Researcher: The target is a glutaredoxin from candidate phyla bacteria: MADSGKIRVTIYRFTGKQGFFTIPERYCEECDLTIAVTRDVLQELNESRFELVIKPWFLYFWEPLWRGGWHAPIVTINGRIFSQGVVPKKDEIKTALAAAQRALEIISV

The starting minibinder is: NERRYRYYRFQDYMLIANFIYLRIEFGGDDLDYDATEAELERAYEAAKNDPVFDDEMREMLEENFLKLFARLRAKQ

Modeller: All structures and outcomes here are computed predictions, with nothing measured in a lab.

Researcher: Is binding better after the binder edits F19S+E56Q, or not?

Modeller: Not. It's predicted to be worse. Serine loses the contact with target F61, and glutamine gives up the salt bridge to target R26. Either loss could be responsible.

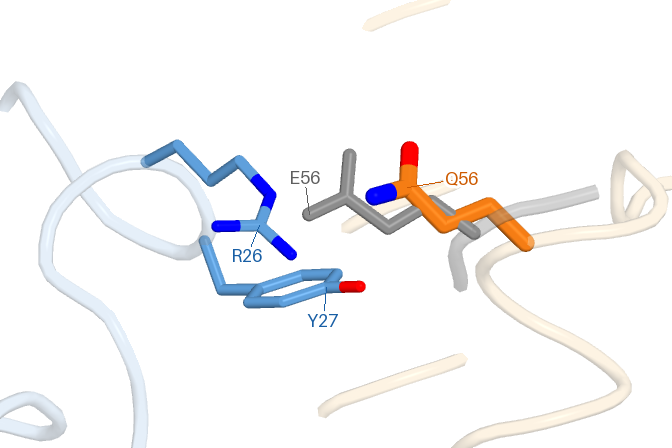
E56Q beside target R26 and Y27, with the old side chain gray, the new one orange and target residues blue. In every panel, a dashed line is a polar contact in that particular model; the discussion ignores those that don't recur across predictions.

Researcher: Tell me whether F10L+Y21R affects binding.

Modeller: It seems to: predicted binding weakens. Leucine still meets target F14 and Y27, but arginine keeps only F20 of the target's F20/F21 pair. Binder A17 and N18 also lose target F21, suggesting poorer coverage of that ring.

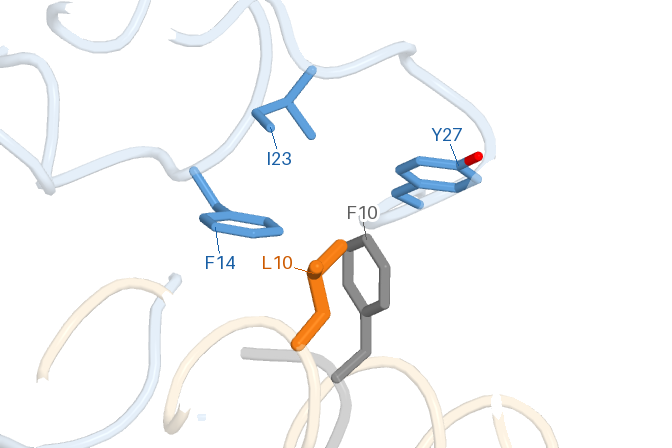
F10L with target F14, I23 and Y27.

Researcher: What's the binding verdict on R3A+Q11E?

Modeller: Unfavorable: weaker predicted binding. Alanine drops the salt bridges to target E29 and E30, though binder R4 picks up E30. Glutamate keeps the hydrogen bond to target A72's backbone, but its charge may be costly beside target F14 and W57.

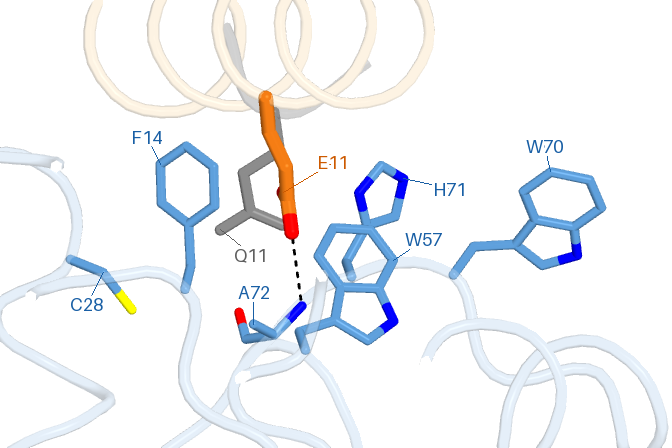
Q11E among target F14, W57, H71 and A72.

Researcher: Is it true that F10Y+M57Q would leave binding unaffected?

Modeller: No, binding is expected to drop. Both positions keep their partners, including target Y27, while binder N18 loses target F21. Added polarity may suit this aromatic surface poorly.

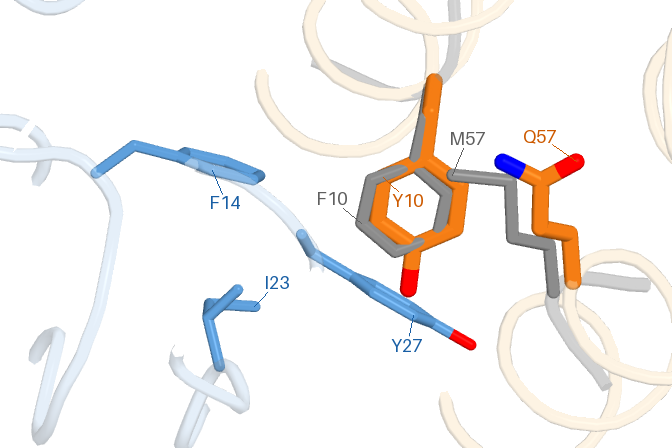
F10Y+M57Q with target F14, I23 and Y27.

Researcher: Up, down, or flat: how does the L15F+F19L mutant affect binding?

Modeller: Flat, as modelled, so the parent sequence stays. Binder F15 trades target F58 and W70 for F61, which binder L19 also touches. Gains and losses may cancel.

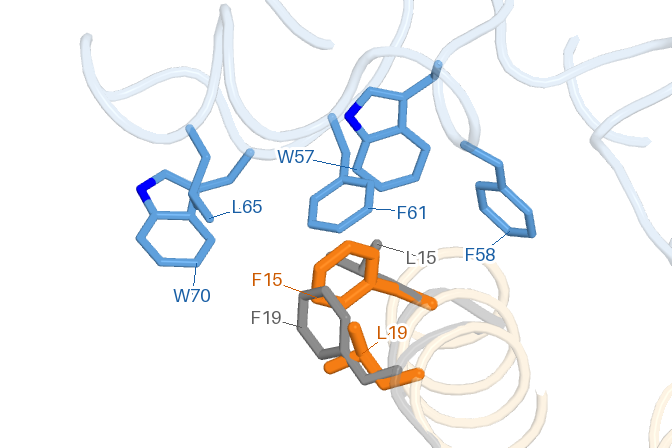
L15F+F19L with target W57, F58, F61 and W70.

Researcher: Is binding better after L15M, or not?

Modeller: Better, yes, in the prediction. Methionine keeps target W57, F58 and W70 and adds F61, while binder F19 gains target W70. Its flexible, unbranched chain probably fits between the rings. This mutant becomes the parent sequence.

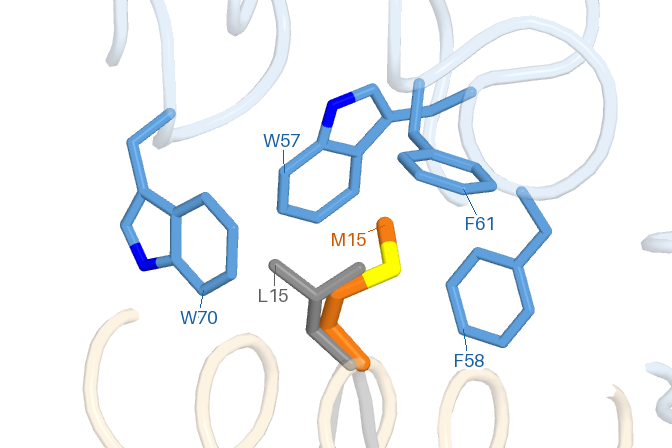
L15M among target W57, F58, F61 and W70.

Researcher: Tell me whether R4N+D12L affects binding.

Modeller: It seems to: predicted binding weakens sharply. The mutant can't be placed reliably, so its contacts are unknown. Binder R4 only grazes the target in the parent sequence, whereas D12 hydrogen-bonds to target W70 and H71, making D12L the likelier culprit.

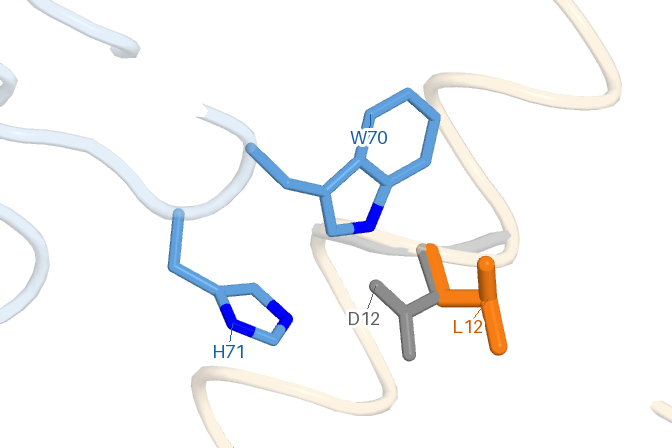
D12L overlaid on the parent sequence's pose, by target W70 and H71.

Researcher: What's the verdict on M57H+L68F?

Modeller: Unfavorable: much weaker predicted binding. Histidine loses target Y27, and phenylalanine keeps target F21 but loses F20. Binder Y7 and M14 shed contacts too, and new bonds from binder E63 to target R26 and Y27 apparently don't compensate.

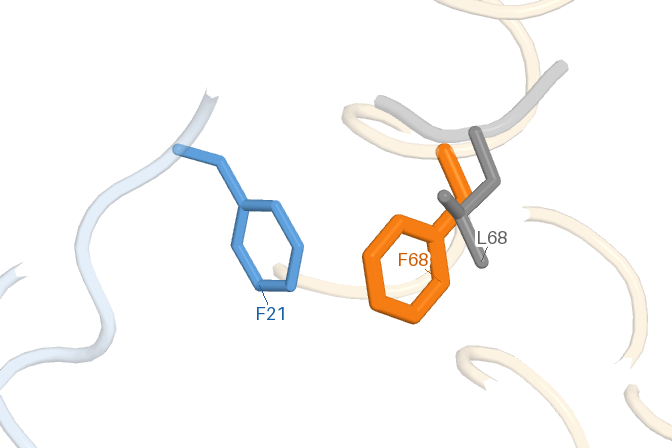
L68F by target F21, with the old binder overlaid on the new pose.

Researcher: Is it true that E59A would leave binding unaffected?

Modeller: Yes, predicted binding is essentially unaffected. Neither side chain engages the target consistently, and the edit isn't kept.

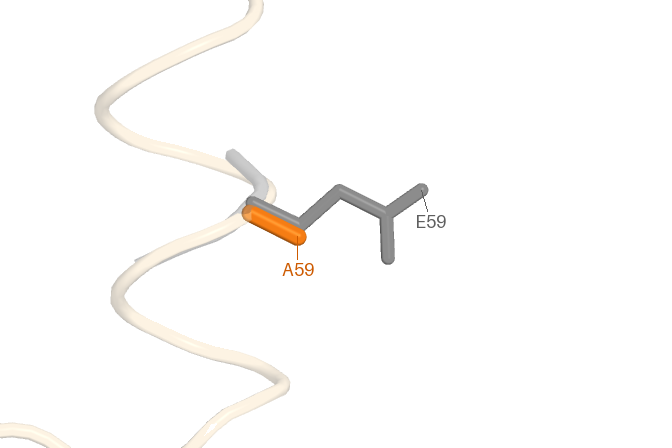
E59A, with no target residue near enough to draw.

Researcher: Up, down, or flat for A17N+E56I?

Modeller: Far down, by prediction. Binder position 56 only brushes the target before and after. Asparagine, like alanine, meets target F21, but binder L68 loses that ring. A larger, polar residue may crowd the spot, though the contacts hardly explain so large a drop.

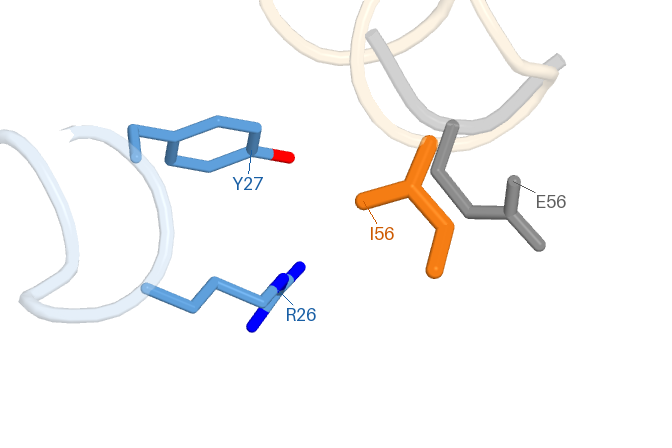
E56I near target R26 and Y27.

Researcher: Is binding better after M15F+Y21W, or not?

Modeller: Not. It's modelled as worse. Tryptophan adds target G19, but phenylalanine misses target F58. Binder N18 and F19 also lose target F21 and W70, respectively, so the bulkier rings may disturb their neighbors.

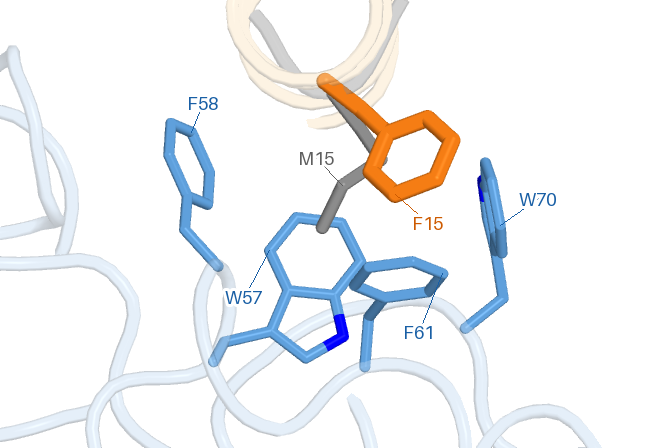
M15F with target W57, F58, F61 and W70.

Researcher: Tell me whether F19L+N64Q affects binding.

Modeller: It seems to: predicted binding improves, and both edits join the parent sequence. Leucine keeps target F61 but loses W70, and glutamine stays against target F21. Binder E56 gains target R26, while binder M60 loses target I23 and P24. These exchanges don't clearly explain the gain or credit either edit.

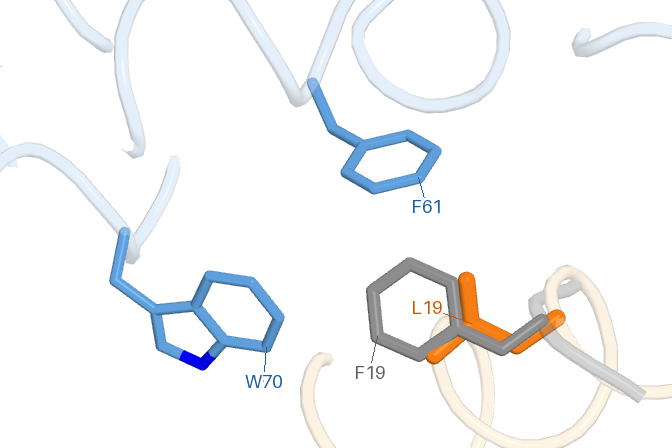
F19L beside target F61 and W70.

Researcher: What's the verdict on M15Y+Y21L?

Modeller: Unfavorable: far weaker computed binding. Leucine retains target F20 and F21. Tyrosine swaps target F58 for L65, and binder Q11 loses target W57. Like phenylalanine, it may be too rigid to reach where methionine does.

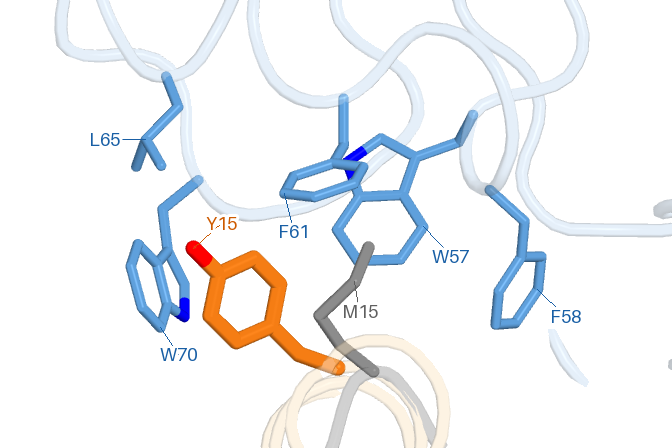
M15Y with target W57, F58, F61, L65 and W70.

Researcher: Is it true that M14I+M15Y would leave binding unaffected?

Modeller: No, predicted binding falls steeply, and no reliable bound arrangement emerges. In the parent sequence, these methionines together cover target F14, F21, W57, F58, F61 and W70. A branched chain and a stiff ring plausibly fit that surface badly.

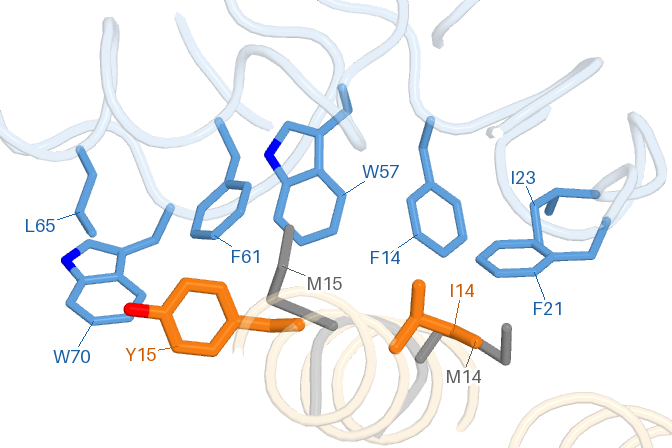
M14I+M15Y with target F14, F21, W57, F61 and W70.

Researcher: Up, down, or flat for Y7M+E56D?

Modeller: Up, as predicted, and both edits enter the parent sequence. Binder position 7 moves from target Y27 to C28 and E30. The shorter aspartate keeps the salt bridge to target R26 and now rests against Y27, hydrogen-bonding to it. Either edit, or both, could supply the gain.

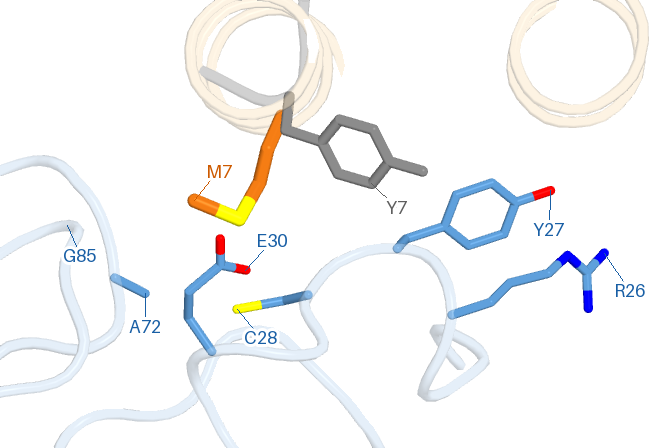
Y7M with target Y27, C28 and E30.

Researcher: Is binding better after R4Q+Q11W, or not?

Modeller: Not. It's predicted to be much worse. Binder R4 has little contact to lose, but tryptophan forfeits Q11's hydrogen bond to target A72's backbone. Binder Y8 loses its bond to target G85, and binder M7 leaves target C28 and E30, suggesting the big ring displaces the helix.

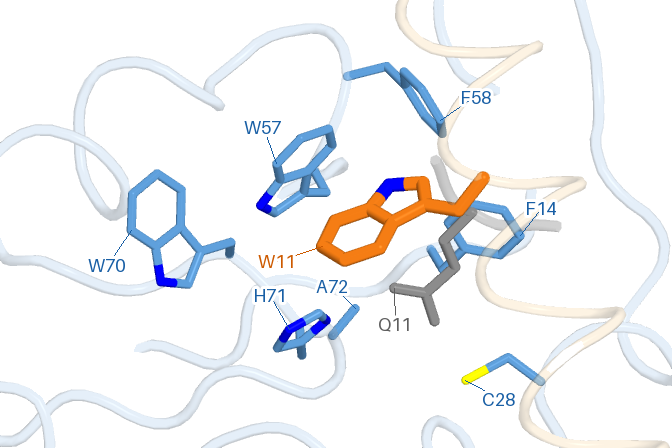
Q11W among target F14, W57, F58, H71 and A72.

Researcher: Tell me whether F10N+D56V affects binding.

Modeller: It seems to: modelled binding weakens. Asparagine loses target Y27. Valine still touches that ring, but the hydrogen bonds to it and the salt bridge to target R26 disappear. Both edits may loosen the same patch.

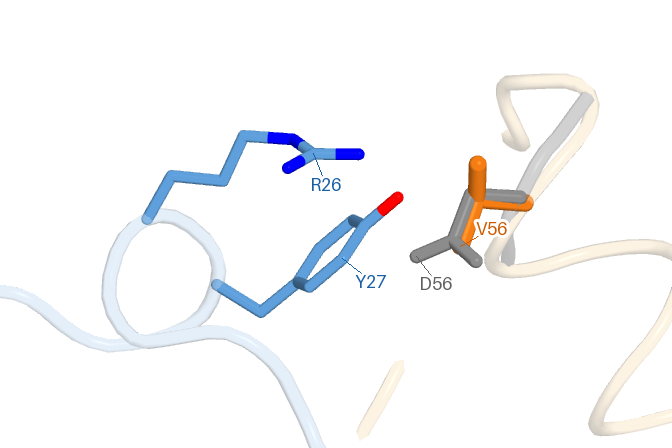
D56V by target R26 and Y27, with the old binder overlaid on the new pose.

Researcher: What's the verdict on N18Y+G27A?

Modeller: Unfavorable: weaker predicted binding. Tyrosine still meets target F21 and F58 but loses the hydrogen bond to F58's backbone, and binder Y21 loses target F21. Binder position 27 has no lasting contact either way, so N18Y is the likelier cause.

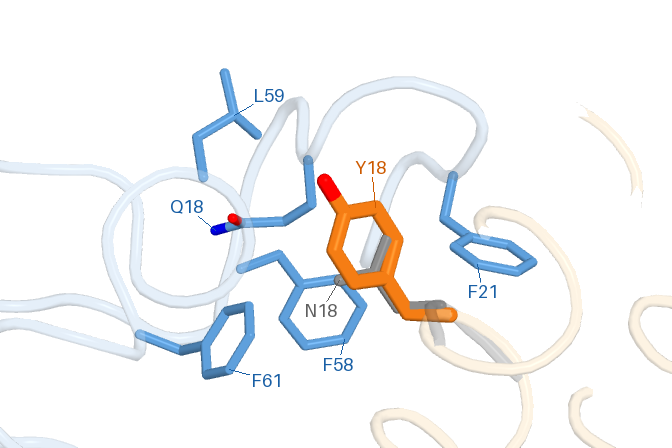
N18Y with target F21, F58 and F61.

Researcher: Which design is best overall?

Modeller: The one carrying Y7M+L15M+F19L+E56D+N64Q, with a confidently modelled interface and far better predicted binding than the start: NERRYRMYRFQDYMMIANLIYLRIEFGGDDLDYDATEAELERAYEAAKNDPVFDDDMREMLEEQFLKLFARLRAKQ

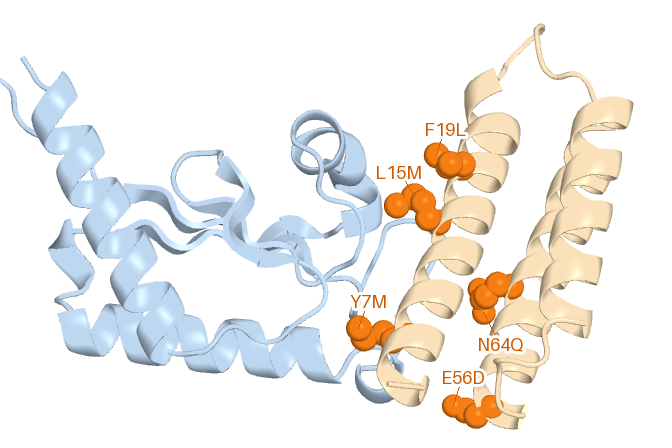
The final complex, with the target pale blue, the binder pale orange and side chains that differ from the start as orange spheres.

Researcher: What does this target want from a binder?

Modeller: The predictions favor fitted nonpolar side chains against its aromatic surface. On the binder's first helix, that means flexible methionines at 14 and 15, flanked by aromatic F10 and Y21, small A17, and M7 and L19. Only L15M shows its benefit in isolation, so the other preferences are inferred from paired edits.

They also favor well-placed polar groups. Binder Y8, Q11 and N18 bond to the target backbone at G85, A72 and F58, binder D12 to target W70 and H71, and binder R3 pairs with target E30. On the third helix, acidic D56 engages target R26 and Y27, binder M57 and M60 cover that tyrosine, and binder Q64 meets target F21.

The changes to avoid appear to be rings at binder positions 11 and 18, tyrosine at 15, more polar residues at 10, 17, 19 and 57, and nonpolar replacements for the aspartates at 12 and 56.